# Editing a nanobody against glutathione peroxidase

Target, glutathione peroxidase from Pseudomonadota: MNDITQLPPFPDRLSVDPRSPYYNAAVLEHDVGIKLDNKERINVEEYCISEGWIKVAAGKARDRKGNPMTIKVKGKVEPFYR

Starting nanobody, numbered sequentially like the target: DVQLVESGGGLVHPGGSLRLSCAASGRTSSQRATGWFRQAPGKDREFVAAIIRIDGETYYADSVQGRFTISRDNDKNSVYLQMNSLKPEDTAVYYCAAARNTLGITPSGQYPYWGRGTQVTVSS

Co-folded model of the target and the binder:
Amino acid sequence: MNDITQLPPFPDRLSVDPRSPYYNAAVLEHDVGIKLDNKERINVEEYCISEGWIKVAAGKARDRKGNPMTIKVKGKVEPFYR
Amino acid sequence: DVQLVESGGGLVHPGGSLRLSCAASGRTSSQRATGWFRQAPGKDREFVAAIIRIDGETYYADSVQGRFTISRDNDKNSVYLQMNSLKPEDTAVYYCAAARNTLGITPSGQYPYWGRGTQVTVSS
């Protein structure tokens, strides 16, 4: 049924890393925003609603493999479609 | 639903400069982030730079910080990468990419739309 082209439901946990089991291309191709404690955040690489956190890039810091370092920030997570 | 075309690549000597252009067509107003990536032979595609549509905030890989400048011309639906002080290590195919959201800026998997790439070669 082609009316299912409506926006997919947000998963409890979502990652932008294609190697993650929480990667979801169908959601990520849309204009997605993330609020933490009612304030919109950008550069959010992963979220989890039930555990109440987001992972954001920690500026320019890199791990030993050159991947961006992330930090977990706790709070009320609310993904939305713009 | 957006098409991206890179141009401006070429052959330059070390220390030289090039300006890459990324022309966008289609549903360009819905693209919230534009990024440049590059891929050298035998290596993974890597992040170079990005610019956020709304506020013009820019992000750079450490390897290009201070040498490359990303900019945007909203009237021409174009994004530019000014590359100065080029080194042989900058040799790669450069890709323009676009995304509808700003969740992750540096991961290539965040960007659903890609151009075909333009070759940059820095050689004596």

Every structure and every effect on binding described here comes from computation rather than experiment.

## Trial 1: I105→Y

Binder I105, in CDR3, rests against target N43 and hydrogen-bonds to it through its backbone. Is the prediction a gain, a loss or no change from tyrosine?

Result: Loss. No reliable pose emerges, perhaps because the ring is too bulky beside N43. The starting design remains the incumbent.

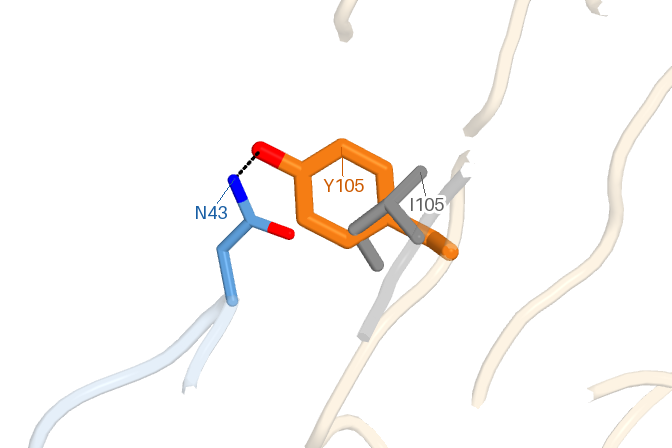
I105→Y beside target N43, with the old side chain gray, the new one orange and target residues blue. Throughout, dashed lines are the polar contacts of just the one model drawn; the description keeps to bonds found in a majority of the models.

## Trial 2: N101→T/G109→N

Binder N101 hydrogen-bonds to the backbone of target L28 and H30 and touches D31 and V32. Binder G109's backbone bonds to target Y23. Is this pair predicted to harm binding?

Result: Yes, it is deleterious. The pose becomes uncertain. Threonine may fall short of asparagine's partners, but neither edit is isolated.

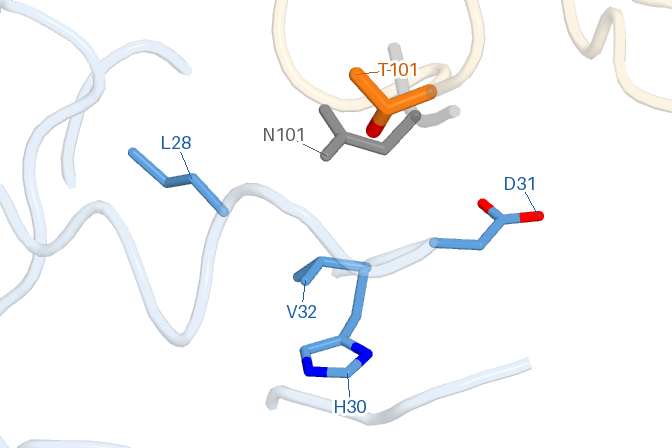
N101→T with target L28, H30, D31 and V32.

## Trial 3: N101→M/I105→R

These edits replace the binder's links to the target's L28–V32 stretch and N43. Do they give better predicted affinity than the incumbent has?

Result: No, poorer affinity. The model cannot place the binder dependably. Methionine lacks asparagine's hydrogen-bonding amide, and arginine may suit isoleucine's spot badly.

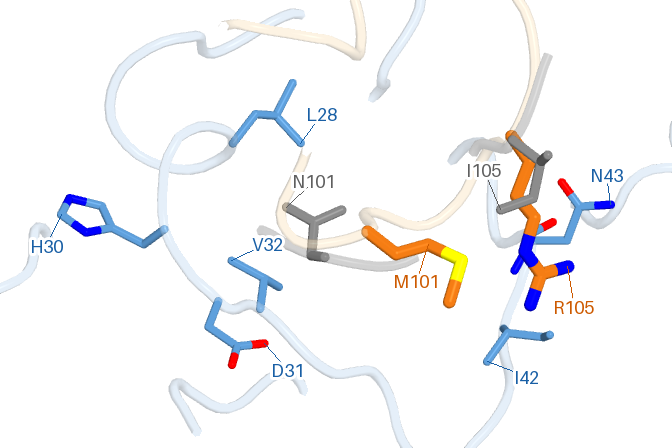
N101→M/I105→R laid onto the earlier pose, with target L28, H30, D31, V32, I42 and N43.

## Trial 4: G104→S/T106→N

Binder G104 grazes target V16 and N43–E45, while T106 brushes target E45 and P68. Gain, loss or no change in modelled binding?

Result: Loss. No trustworthy pose remains. Such light contacts explain little, though the loop may need glycine's flexibility.

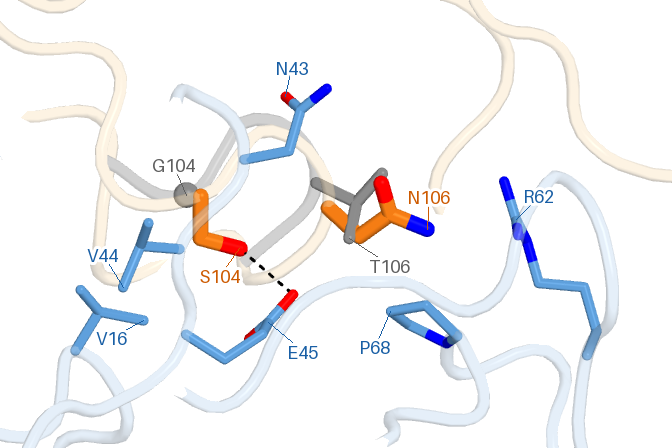
G104→S/T106→N with target V16, N43, V44, E45, R62 and P68.

## Trial 5: R32→S/R100→S

Binder R32, in CDR1, forms a salt bridge with target D31 and lies against the like-charged R82. Binder R100 leans on target E29 and H30. Are two serines expected to be deleterious?

Result: Yes. The pose is left in doubt, plausibly because two positive charges vanish from beside an acidic patch.

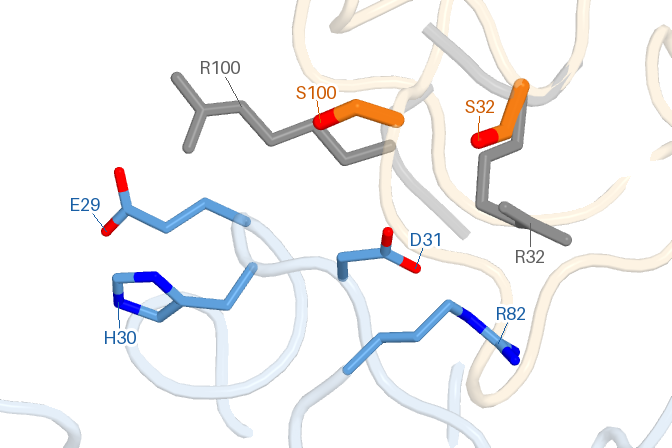
R32→S/R100→S laid onto the earlier pose, with target E29, H30, D31 and R82.

## Trial 6: T102→N

Binder T102 makes a backbone-to-backbone hydrogen bond with target N43. Does asparagine improve on the incumbent's predicted affinity?

Result: Yes, better affinity, making this the new incumbent. N102 only skims target I42, N43 and R82, so the contacts do not explain the gain.

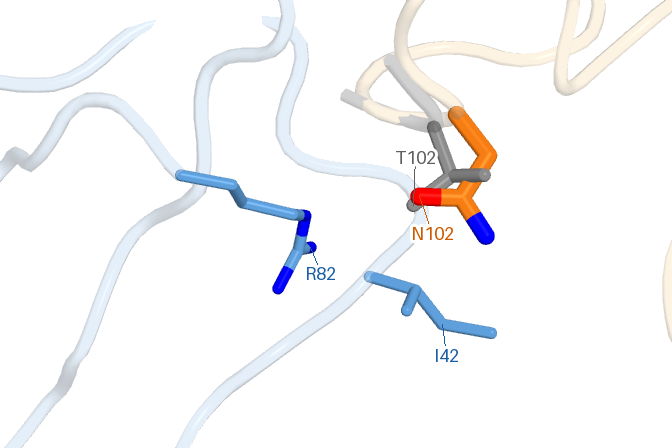
T102→N with target I42 and R82.

## Trial 7: P107→F/Q110→M

Binder P107 sits against target V16 and E45, and Q110 hardly reaches target V16 and L28. Does the model give a gain, a loss or no change?

Result: A large gain, and both edits are kept. F107 retains proline's contacts and adds target D17, while M110 settles onto V16 and L28. Better burial of this hydrophobic patch is the likely reason.

Elsewhere, binder I52 and N102 now meet target I42, and binder Y59 meets N43. Binder L103 loses its backbone bonds to the target, and R32 stops pressing on target R82.

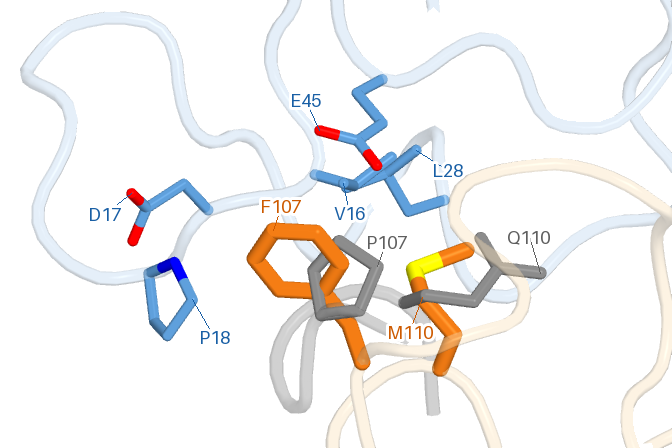
P107→F/Q110→M with target V16, D17, P18, L28 and E45.

## Trial 8: L103→F/F107→Y

Binder L103 nestles against target V32 and I34, while F107 covers target V16, D17 and E45. Are these edits deleterious to predicted binding?

Result: Yes, severely. No credible pose survives. Tyrosine adds only a hydroxyl, so crowding by the ring at 103 seems the likelier cause.

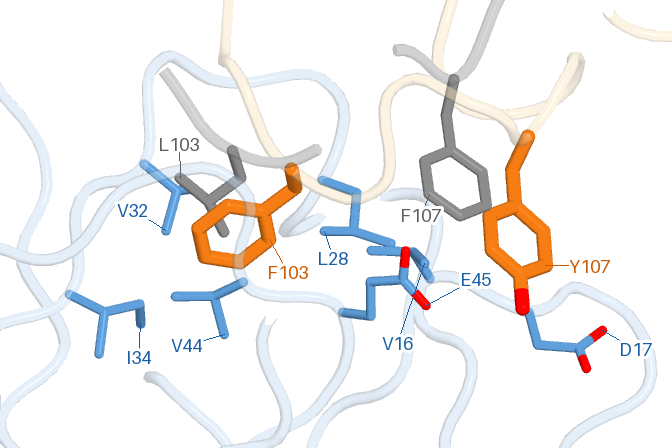
L103→F/F107→Y with target V16, D17, L28, V32, I34, V44 and E45.

## Trial 9: Y59→E/G104→Y

Binder Y59, in CDR2, touches target N43, and G104 now shares a backbone hydrogen bond with target V44. Does this pair beat the incumbent's computed affinity?

Result: No, far poorer affinity. Y104 reaches target V16, N43, E45 and A57, and binder L103 regains its backbone bonds. However, E59 has no stable partner, binder I52 and N102 leave target I42, and binder D62 loses a salt bridge with target R62. The new contacts apparently cannot repay these losses.

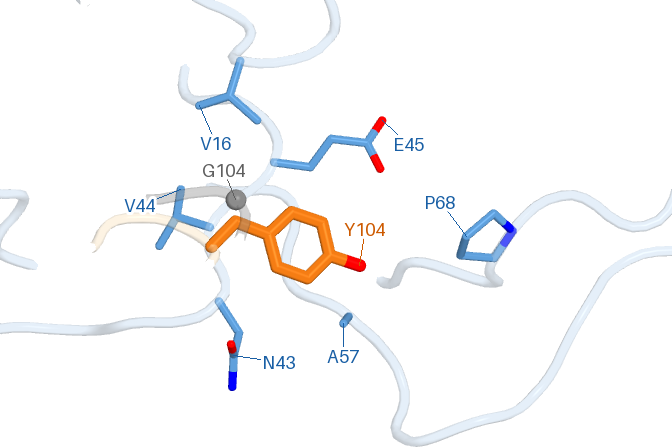
G104→Y with target V16, N43, V44, E45, A57 and P68.

## Trial 10: R32→Y/L103→V

Binder R32 pairs with target D31, and L103 lies on target V32 and I34. Gain, loss or no change in the prediction?

Result: A large loss, with no dependable pose. Tyrosine cannot make the salt bridge and valine has less reach than leucine; either could be responsible.

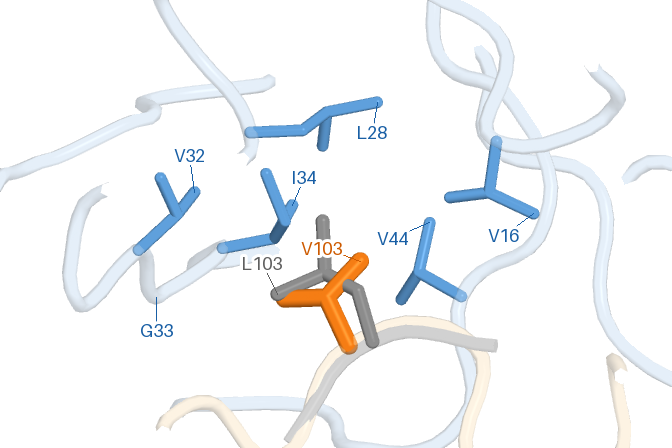
L103→V with target V16, L28, V32, G33, I34 and V44.

## Trial 11: I52→V

Binder I52, in CDR2, contacts target I42. Is shortening it predicted to be deleterious?

Result: No, it is neutral, and the incumbent stays. Valine still touches I42, suggesting that the extra carbon matters little.

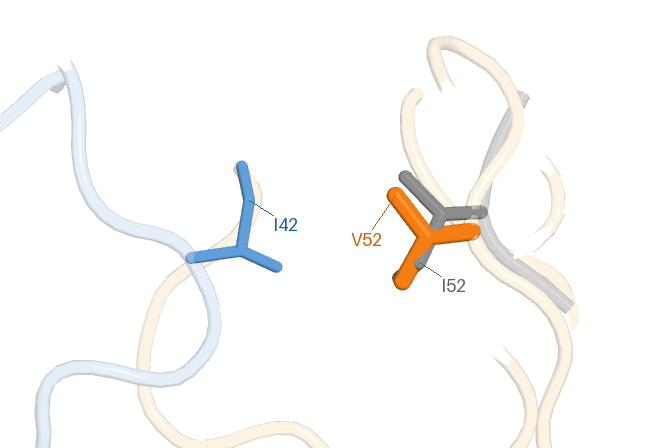
I52→V with target I42.

## Trial 12: T106→R/G109→N

Binder T106 only grazes target N43 and E45, and G109 now lacks a consistent partner. Do these edits offer better modelled affinity than the incumbent's?

Result: Yes, better affinity, and both carry forward. R106 forms a salt bridge with target E45 and rests on P68. N109 hydrogen-bonds to the backbone of target V16 and touches P18. Either or both may help, since each puts an underused position to work.

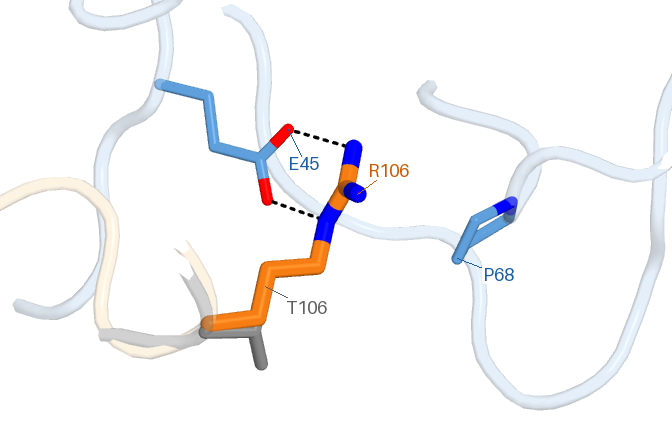
T106→R with target E45 and P68.

## Trial 13: R53→W/N102→T

Binder R53 makes no lasting target contact. N102 now lies on target I42 and bonds backbone-to-backbone with N43. Gain, loss or no change in expected binding?

Result: No change, so the incumbent stands. W53 also finds no partner, T102 keeps both interactions, and binder L103 picks up target V16. Asparagine's earlier advantage may depend on its surroundings.

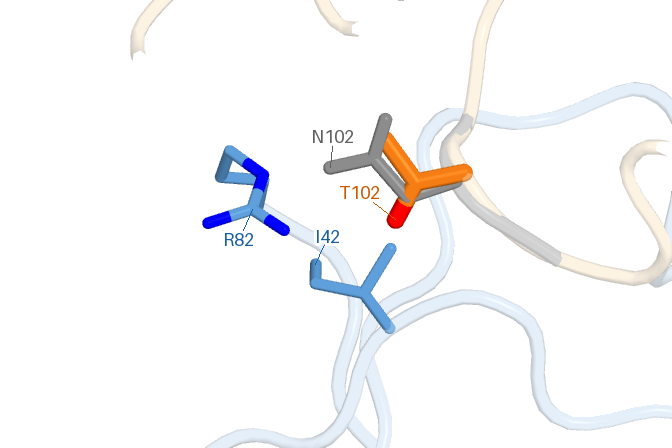
N102→T with target I42 and R82.

## Trial 14: N101→S/F107→Y

Binder N101 still bonds to the backbone of target L28 and H30, and F107 covers target V16, D17 and E45. Does this pair harm predicted binding?

Result: No, it is neutral and is not kept. Y107 preserves the ring's contacts, supporting the suspicion of F103 in trial 8. S101 retains only its contact with target D31, so asparagine's hydrogen bonds appear dispensable in this design.

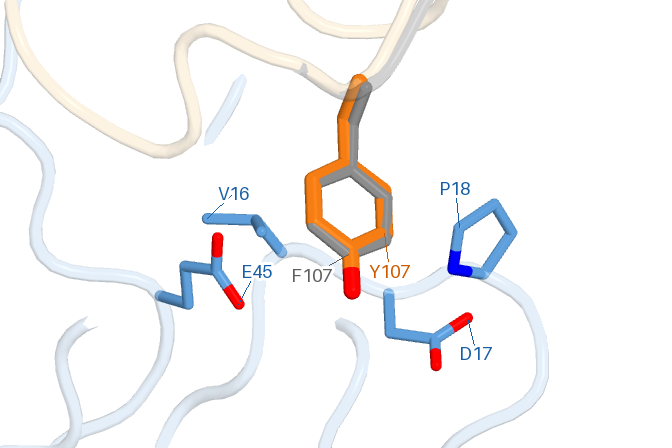
F107→Y with target V16, D17, P18 and E45.

## Trial 15: L103→I/F107→I

Binder L103 spans target V32 and I34, and F107 lies across target V16, D17 and E45. Do two isoleucines raise predicted affinity above the incumbent's?

Result: No, it is much poorer. I103 loses I34, and I107 merely brushes target V16 and P18. Binder I105 and N109 also lose their hydrogen bonds to the target. Shape seems to matter as well as hydrophobicity.

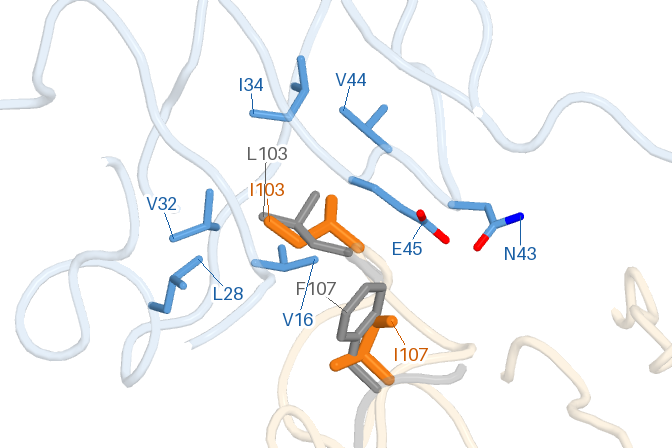
L103→I/F107→I with target V16, L28, V32, I34, N43, V44 and E45.

## Trial 16: L103→I/F107→E

The same binder residues, on target V32/I34 and V16/D17/E45, now become isoleucine and glutamate. Is a gain, a loss or no change computed?

Result: A large loss. I103 touches target V32 and V44 but again misses I34. E107 keeps V16 but brings negative charge near target D17, probably causing repulsion. Binder R106 leaves target P68, and new hydrogen bonds from binder N101 and N109 fail to compensate.

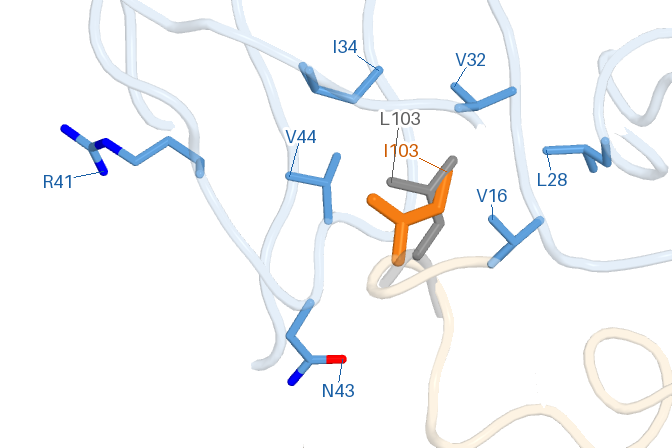
L103→I with target V16, L28, V32, I34, R41, N43 and V44.

## Trial 17: N102→H

Binder N102 contacts target I42 and the backbone of N43. Is histidine predicted to be deleterious?

Result: No, it is neutral, and the incumbent stays. H102 keeps both interactions and adds a hydrogen bond to target R82, which apparently contributes little.

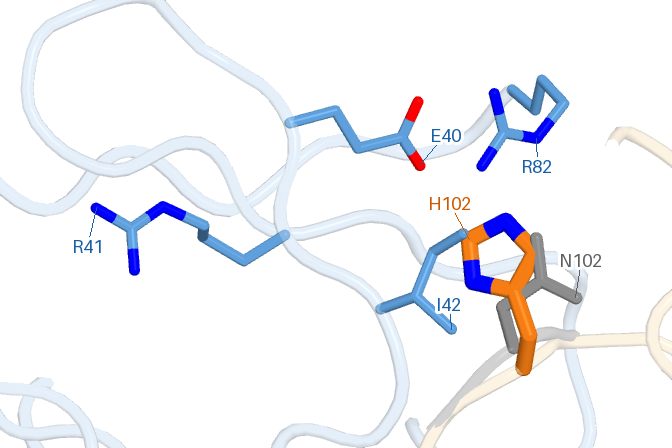
N102→H with target E40, R41, I42 and R82.

## The final design

The best design is the one from trial 12, carrying T102→N/T106→R/P107→F/G109→N/Q110→M. It has a confidently modelled interface and is predicted to bind far better than the start.

Final sequence: DVQLVESGGGLVHPGGSLRLSCAASGRTSSQRATGWFRQAPGKDREFVAAIIRIDGETYYADSVQGRFTISRDNDKNSVYLQMNSLKPEDTAVYYCAAARNNLGIRFSNMYPYWGRGTQVTVSS

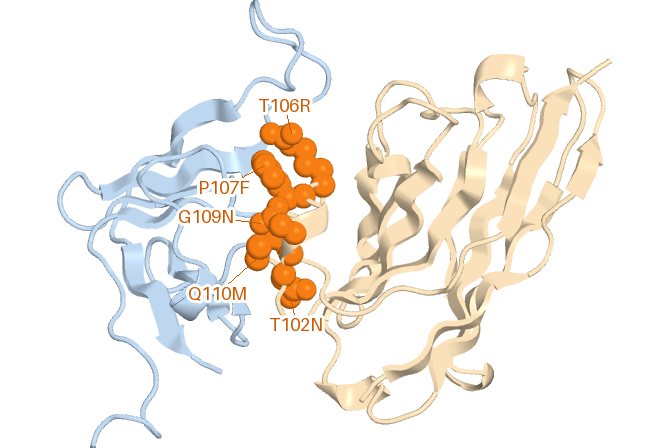
The final complex, target pale blue and binder pale orange, with side chains that differ from the start as orange spheres.

## What this target wants

The predictions favor an interface carried by CDR3. They favor leucine at binder 103 against target V32 and I34, phenylalanine or tyrosine at 107 over V16, and methionine at 110 on V16 and L28. They also favor binder R32 and R106 opposite target D31 and E45, R100 beside the acidic E29, and N109 bonding to V16's backbone. Binder G104 and I105 appear best retained along target N43 and V44, as does Y59 beside N43.

Binder 102 tolerates asparagine, threonine or histidine, 101 asparagine or serine, and 52 isoleucine or valine. The predictions disfavor tyrosine at 105, isoleucine or glutamate at 107, and replacing L103 or G104. Apart from tyrosine at 105, these warnings rest on paired edits, so individual blame remains an inference.